Interviewer: The target is a barrier-to-autointegration factor-like protein from the nasuta subgroup, possibly a single domain of it: MNRDYPSTSQKQRDFMEPMGDKLVTRLPGIGETLGDRMTNAGYQKASQVLGQYLAVDQNRQEFGHFMKDTCNANTKQSSDCYNGLKEWTREFL

The starting binder is a nanobody, numbered sequentially along its chain: QVQLQESGGGLVQAGGSLRLSCAASGNISDINFYGWYRQAPGKEREFVAAIIFGEMLFYADSVKGRFTISRDNAKNTVYLQMNSLKPEDTAVYYCASGLKGYWGQGTQVTVSS

Predicted complex (target, then binder):
């Protein structure tokens, strides 16, 4: 993966804009199945997942545990989501 | 260069309140993130609260409902109102600007039981 430009799906490119009230499924790595599980767990908005990324102080392993525990994400899905948030925060924060 | 100066720390009894301030100066016009972190003796630094774009508010689970982050744009100051304080809130509190940016020197909060 390129350090400055993570290898990503369409969602990675589309996510590089202000977050607003976007649904959690707009995050890289989170499709409809994971999005439904995230919503059922109380994470309907992408900003709520950003909140967890901040709460674990951007720790990759802790964020991965959150993703696994909350929506049963696999390693790739968790990594794609983490990298999407990392790049978003680099660009906007 | 950005300078951050925390103030408002002190000794308070459990159940009490404190308001921390973080005055920002320097090249701050493009800063979209202000956060509060804390570090207790022998523990790693932990996230407490953040305000992003002056409007999106985030809190660690341990402080939700008790702490409130806010910003006064006219004074370039970020606040952390801490209510219902507990001994486990005892820590040095740091203000940060930018997610990986500048840090203040910290202000001590001590909550006695």
């Amino acid at each position: 993966m390129n350090r400055d430009y993570p290898s990503t799906s369409q969602k990675q490119r589309d996510f590089m804009e202000p977050m607003g009230d976007k649904l959690v499924t707009r995050l890289p790595g989170i499709g409809e199945t994971l999005g439904d599980r995230m919503t059922n767990a109380g994470y309907q908005k992408a900003s709520q997942v950003l909140g967890q990324y901040l709460a674990v102080d951007q720790n990759r392993q802790e964020f991965g545990h959150f993703m696994k525990d909350t929506c049963n994400a696999n390693t790739k899905q968790s990594s794609d989501c983490y990298n999407g948030l990392k790049e978003w925060t680099r660009e906007f924060l | 260069q950005v300078q951050l100066q925390e103030s408002g720390g002190g000794l308070v009894q459990a159940g009490g309140s404190l308001r921390l301030s973080c005055a920002a100066s320097g090249n701050i016009s493009d800063i979209n993130f202000y956060g509060w972190y804390r570090q207790a003796p022998g523990k790693e630094r932990e996230f407490v609260a953040a305000i992003i774009f002056g409007e999106m508010l985030f809190y660690a689970d341990s402080v939700k409902g008790r702490f409130t982050i806010s910003r006064d744009n006219a004074k370039n100051t970020v606040y952390l109102q801490m209510n219902s304080l507990k001994p486990e809130d005892t820590a040095v509190y740091y203000c940060a600007s930018g997610l990986k940016g500048y840090w203040g020197q910290g202000t001590q909060v001590t909550v006695s039981s």

Where does it sit?

Designer: These structures and binding outcomes are all predictions, with no measured affinities behind them. The target offers a helical face running from Ser47 to Ala55 and from Trp88 to Phe92, with Asp57, Gln58 and the terminal Leu93 in loops.

In the binder's CDR1, Asn32 hydrogen-bonds to the backbone of Phe92, while Phe33 rests on Leu54 and Leu93. In CDR2, Ile52 meets Leu93, Phe53 meets Trp88 and Phe92, and Phe58 covers Ser47, Leu50, Gly51 and Leu54. In CDR3, Leu99 touches Leu54, Gln58 and Thr89 and shares a backbone hydrogen bond with Leu93. From the framework, Phe47 lies against Leu54 and Ala55, and Arg45 forms a salt bridge with Asp57.

Interviewer: Each trial mutates the binder and is compared with the best design so far, the reference. What does G98H do in CDR3?

Designer: It is predicted to be advantageous and becomes the reference. Like the glycine, His98 only grazes the target's Leu93. Binder Lys100 gains a salt bridge with Asp57, although Phe33 loses Leu54 and Leu99 loses Leu54 and Thr89. The benefit may be indirect, since replacing a flexible glycine can change how a loop sits.

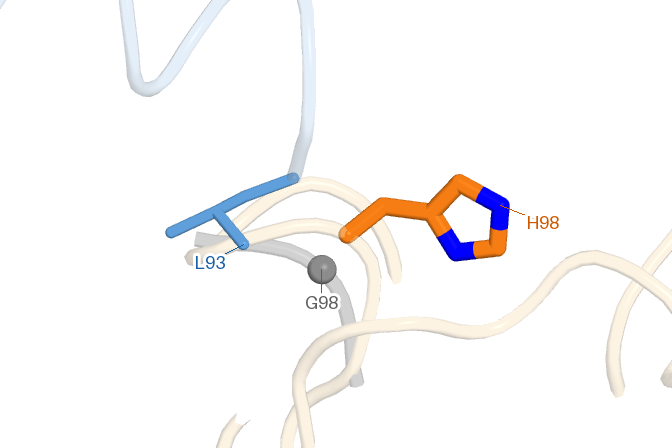
G98H beside the target's Leu93, with the old side chain gray, the new one orange and target residues blue. Dashes in these pictures mark polar contacts in a single prediction; the description keeps to bonds found in a majority of the models.

Interviewer: And F58N + Y59F + L99H + K100D?

Designer: That ranks far lower, with no reliable placement on the target. It replaces the ring covering the target's Leu50, Gly51 and Leu54 and puts a negative charge where lysine paired with Asp57. Either could hurt, but the four mutations cannot be separated.

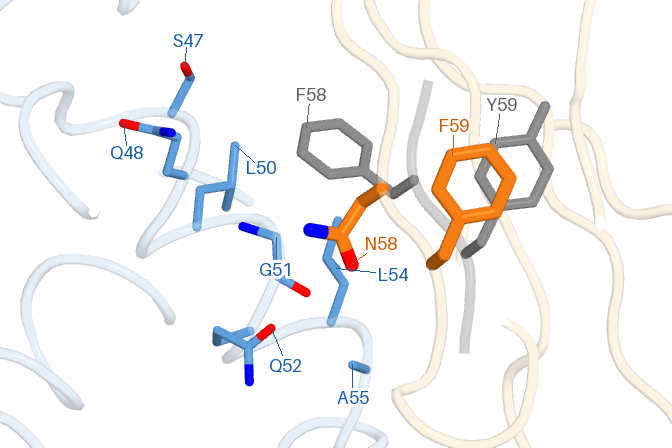
F58N and Y59F with the target's Leu50, Gly51, Leu54 and Ala55.

Interviewer: What about L99V alone?

Designer: The prediction is that it is very damaging. Binder position 99 gives up Gln58 and its backbone hydrogen bond to Leu93, while Val99 and His98 now lean against Leu93. In this setting, the new contacts apparently do not make up for the old.

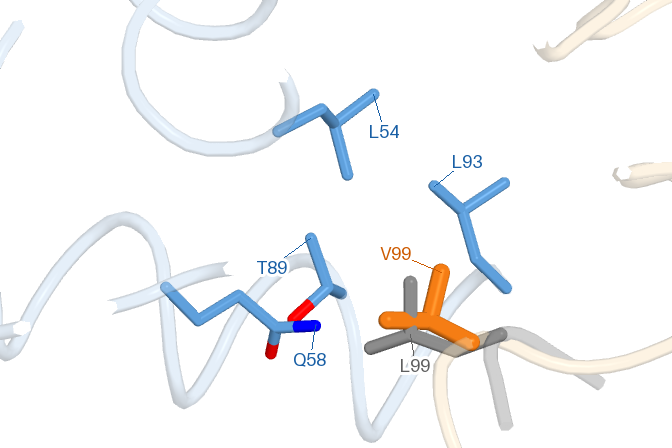
L99V among the target's Leu54, Gln58, Thr89 and Leu93.

Interviewer: How does I52F + Y59I + L99D + K100T fare?

Designer: It ranks much lower, and no dependable complex emerges. Threonine cannot keep the salt bridge to the target's Asp57, aspartate brings charge to a greasy patch, and phenylalanine adds bulk beside Leu93. Any of these might contribute.

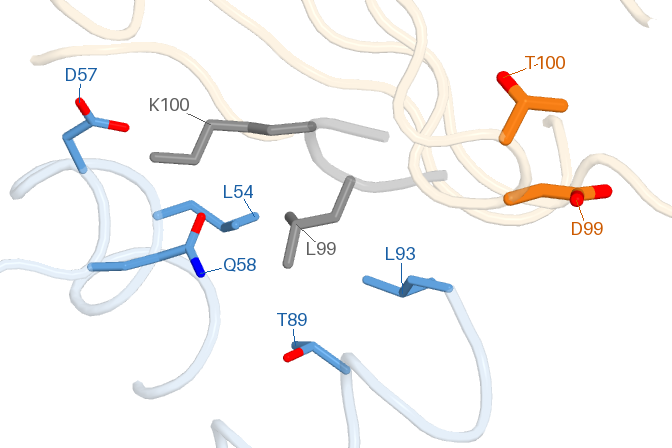
L99D and K100T laid onto the earlier pose, near the target's Leu54, Asp57, Gln58 and Leu93.

Interviewer: Take N32H + F33L + Y59F + K100R.

Designer: This set is predicted to be damaging. His32 lacks asparagine's hydrogen bond to the target's Phe92, Leu33 trades Leu93 for Leu54, and Phe59 loses a faint touch on Ala55. Arg100 bonds to the backbone of Leu93 instead of pairing with Asp57. Binder Phe53 and Leu99 gain packing around Leu93, but contacts with Leu50 and Trp88 go. The lost polar links may matter, though no mutation is isolated.

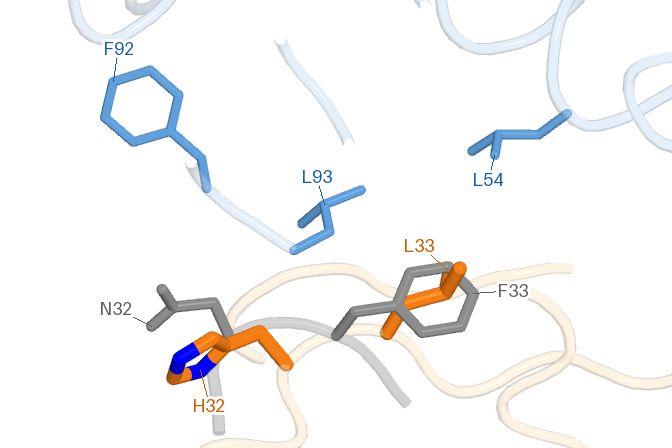
N32H and F33L with the target's Leu54, Phe92 and Leu93.

Interviewer: What happens with N32M + H98W + L99S + K100H?

Designer: It falls far below the reference, and its position on the target is uncertain. The binder gives up the amide that bonded to Phe92, the leucine against Gln58 and the dependable positive charge facing Asp57, all while adding a bulky tryptophan.

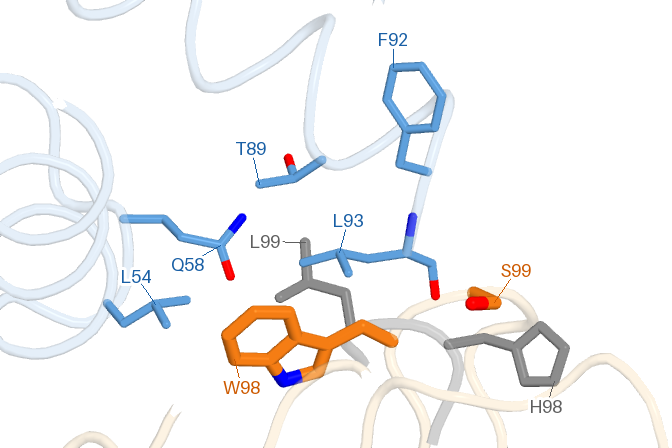
H98W and L99S laid onto the earlier pose, by the target's Leu54, Gln58, Phe92 and Leu93.

Interviewer: And N32I + F33L + Y59V + L99T?

Designer: Heavily damaging, by the prediction, with no trustworthy docking. Isoleucine has no side-chain group to bond to the target's Phe92, and both Phe33 and Leu99, which flanked Leu93, become smaller. Their individual effects remain unknown.

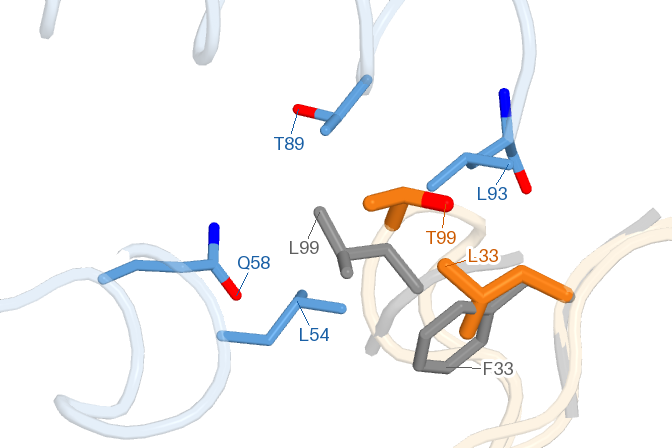
L99T and F33L laid onto the earlier pose, with the target's Leu54, Gln58, Thr89 and Leu93.

Interviewer: What does F33L + F58H do?

Designer: The pair ranks far lower. Leu33 reaches the target's Leu54 as well as Leu93, but His58 keeps only Gly51, losing Leu50 and Leu54. The binder shifts, and although Leu99 gains some packing, its backbone hydrogen bond and the Lys100 salt bridge both break. The damage seems to spread beyond the mutated positions.

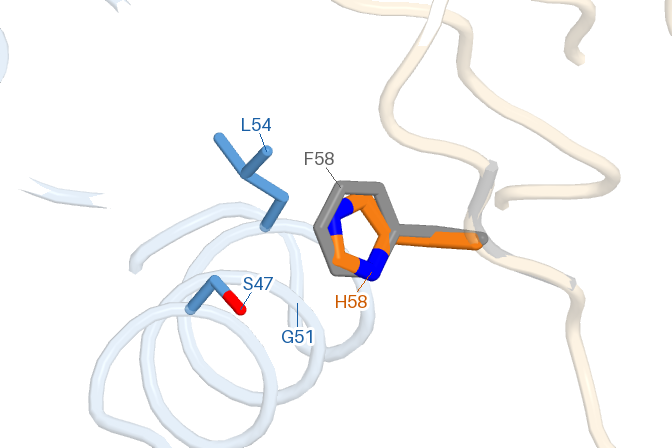
F58H by the target's Ser47, Gly51 and Leu54, with the old binder laid onto the new pose.

Interviewer: How about I52G + F53L + F58L + L99F?

Designer: These are predicted to be severely damaging, and the binder finds no convincing orientation. CDR2 loses its side chain against the target's Leu93 and the rings against Trp88 and the Gly51 helix, while position 99 grows. Simply staying nonpolar does not appear to preserve the fit.

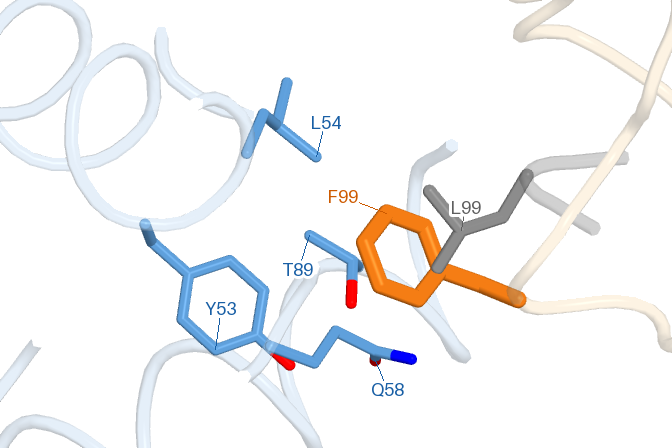
L99F near the target's Tyr53, Leu54, Gln58 and Thr89.

Interviewer: What about F53Y + F58T + L99V + G101R?

Designer: This ranks higher, and all four mutations enter the reference. Binder Tyr53 moves from Trp88 to Leu93 and hydrogen-bonds to the backbone of Phe92. Thr58 loses Leu50 but keeps Gly51 and Leu54, adding a hydrogen bond to the Gly51 backbone. Both new side chains carry a hydroxyl, which suits a nonpolar surface with accessible backbone groups.

Elsewhere, binder Phe47 gains a backbone hydrogen bond to Asp57, and Phe33 and Ile52 reach Leu54. Arg101 makes no lasting contact. Val99 sits against Leu93 as it did when it hurt alone, so its effect may depend on its neighbors, or the other mutations may outweigh it.

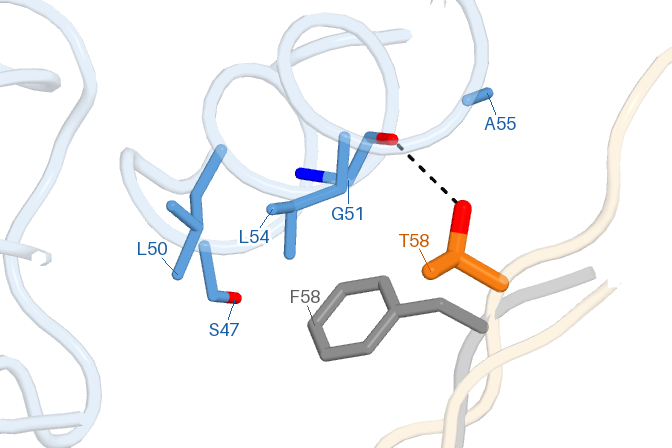
F58T along the target's Ser47, Leu50, Gly51, Leu54 and Ala55.

Interviewer: And K100R by itself?

Designer: It is predicted to be tolerated, ranking about level, so the reference keeps lysine. Arginine maintains the salt bridge with the target's Asp57, and binder Tyr53 picks up Trp88. Either positive side chain seems to serve here.

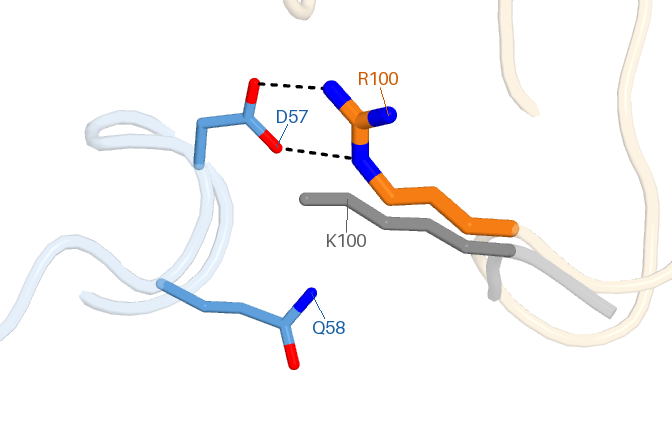
K100R with the target's Asp57 and Gln58.

Interviewer: What comes of N32S + Y53F?

Designer: It ranks much lower. Serine only brushes the target's Phe92 and Leu93, and Phe53 touches Trp88 and Leu93 but has no hydroxyl. Both hydrogen bonds to the Phe92 backbone vanish, as does binder Phe47's bond to Asp57. Ring packing alone seems a poor substitute.

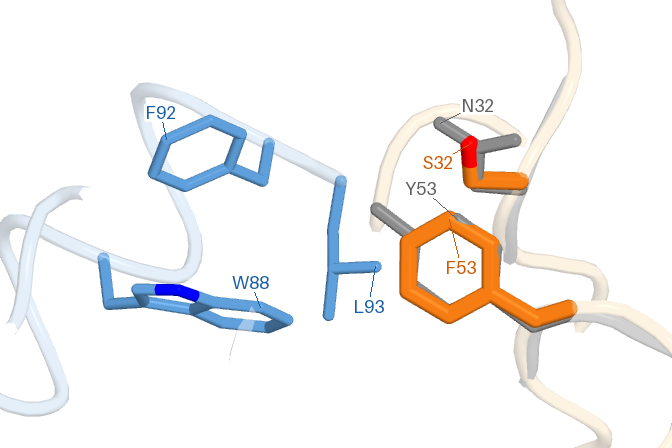
Y53F and N32S beside the target's Trp88, Phe92 and Leu93.

Interviewer: Consider N32D + Y53N + T58H + Y59L.

Designer: The predicted damage is large, and no credible binding arrangement remains. Every side chain that bonded to the backbone of the target's Phe92 or Gly51 is replaced. Aspartate cannot donate a hydrogen bond as asparagine does, and may be repelled by the nearby end of the target chain, though it is only one suspect.

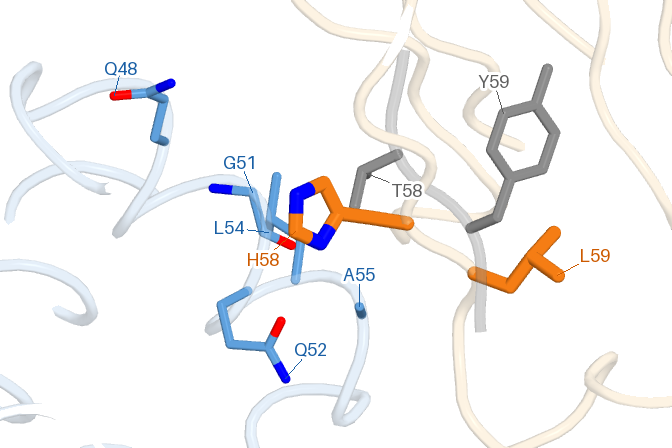
T58H and Y59L near the target's Gly51, Gln52, Leu54 and Ala55.

Interviewer: What does Y53R do?

Designer: It ranks far lower. Arginine holds no steady contact where tyrosine bonded to the target's Phe92 and rested on Leu93. The binder moves, and its Ile52 loses Leu54. A flexible, charged side chain appears ill suited to this hydrophobic corner.

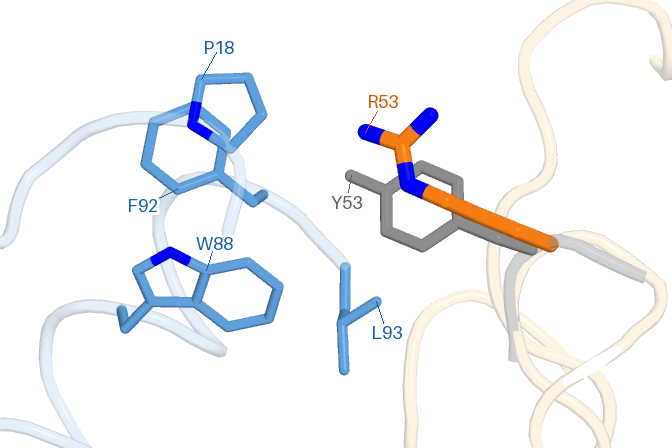
Y53R with the target's Pro18, Trp88, Phe92 and Leu93.

Interviewer: And I52V + K100R?

Designer: The pair is predicted to be advantageous and becomes the reference. Val52 keeps the target's Leu93 but releases Leu54, and Arg100 keeps the Asp57 salt bridge. Binder Tyr53 gains Trp88, while Met56 moves from Ser47 to Gly51. K100R alone was neutral and also brought the Trp88 contact, which points to valine, perhaps together with arginine. The smaller side chain may let CDR2 settle better.

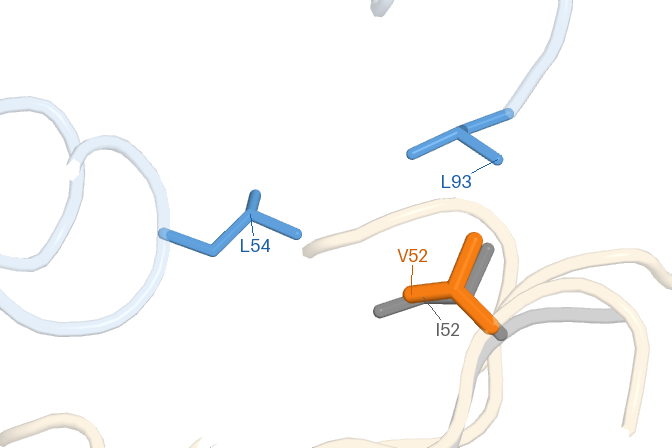
I52V next to the target's Leu54 and Leu93.

Interviewer: How does V52T + H98Q compare?

Designer: It ranks far lower, without a reliable fit to the target. Threonine resembles valine in shape but brings a hydroxyl to the contact with the target's Leu93. Glutamine replaces the histidine that accompanied an earlier gain despite hardly touching Leu93. Either could be responsible.

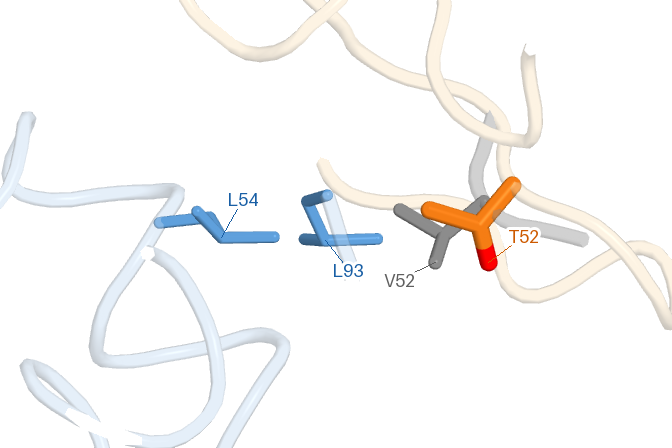
V52T laid onto the earlier pose, beside the target's Leu54 and Leu93.

Interviewer: What about Y53T + T58R + Y59L + V99T?

Designer: That combination is predicted to be very damaging, leaving the binder's placement unresolved. Thr53 probably lacks the reach to span the target's Trp88, Phe92 and Leu93, arginine may crowd Gly51, and Thr99 makes another Leu93 contact more polar.

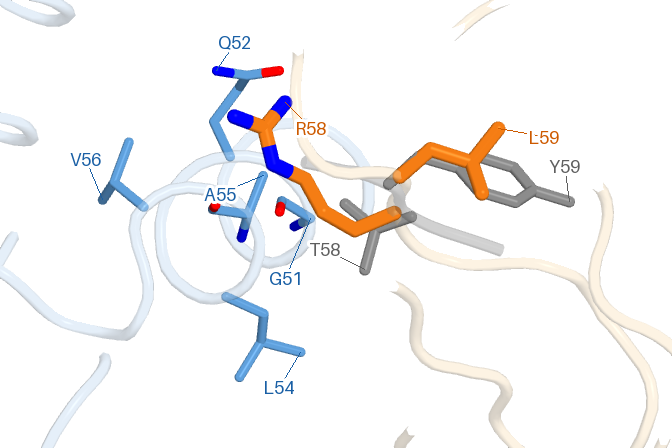
T58R and Y59L laid onto the earlier pose, along the target's Gly51, Gln52, Leu54 and Ala55.

Interviewer: And N32V?

Designer: It ranks lower, so asparagine stays. Valine gains packing against the target's Leu93, and binder Met56 regains Ser47, but position 32 no longer bonds to Phe92. Binder Tyr53 also loses its own Phe92 bond and its Trp88 contact, suggesting that Asn32 helps hold this corner together.

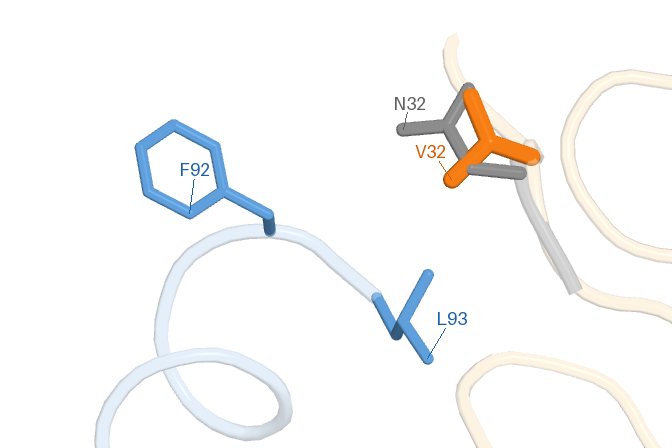
N32V by the target's Phe92 and Leu93.

Interviewer: Which design comes out best overall?

Designer: The one carrying I52V + F53Y + F58T + G98H + L99V + K100R + G101R. It ranks far higher than the start, and its interface is predicted with confidence: QVQLQESGGGLVQAGGSLRLSCAASGNISDINFYGWYRQAPGKEREFVAAIVYGEMLTYADSVKGRFTISRDNAKNTVYLQMNSLKPEDTAVYYCASHVRRYWGQGTQVTVSS

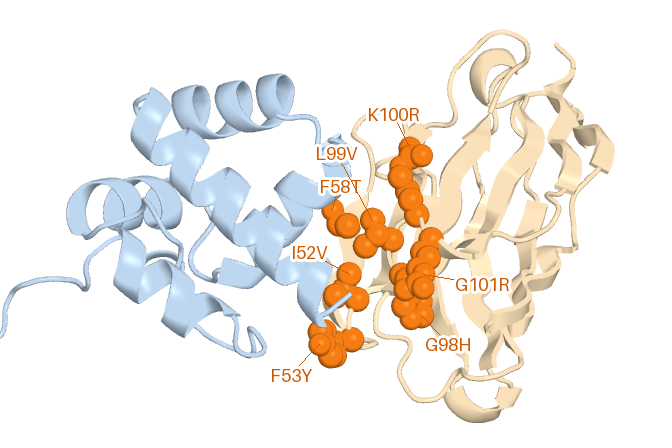
The final complex, with the target pale blue, the binder pale orange and side chains that differ from the start as orange spheres.

Interviewer: What does this target want from a binder?

Designer: The predictions favor hydrophobic cover for the target's Leu54 and Leu93, edged with hydrogen bonds to its backbone. On the binder, Phe33, Phe47 and the compact Val52 and Val99 supply that cover, with Met56 over Leu50 and Gly51. Asn32 and Tyr53 bond to Phe92, the tyrosine ring also meeting Trp88, and the small, polar Thr58 bonds to Gly51. The target's Asp57 suits lysine or arginine at position 100, and histidine is favored over glycine at 98.

The predictions disfavor losing the amide at 32, putting arginine at 53, or shortening Leu99 to valine with no accompanying changes. Variants with polar residues at 52 or 99, bulky charged or polar ones at 58, or no firm positive charge at 100 also rank lower, though that evidence comes from combined mutations.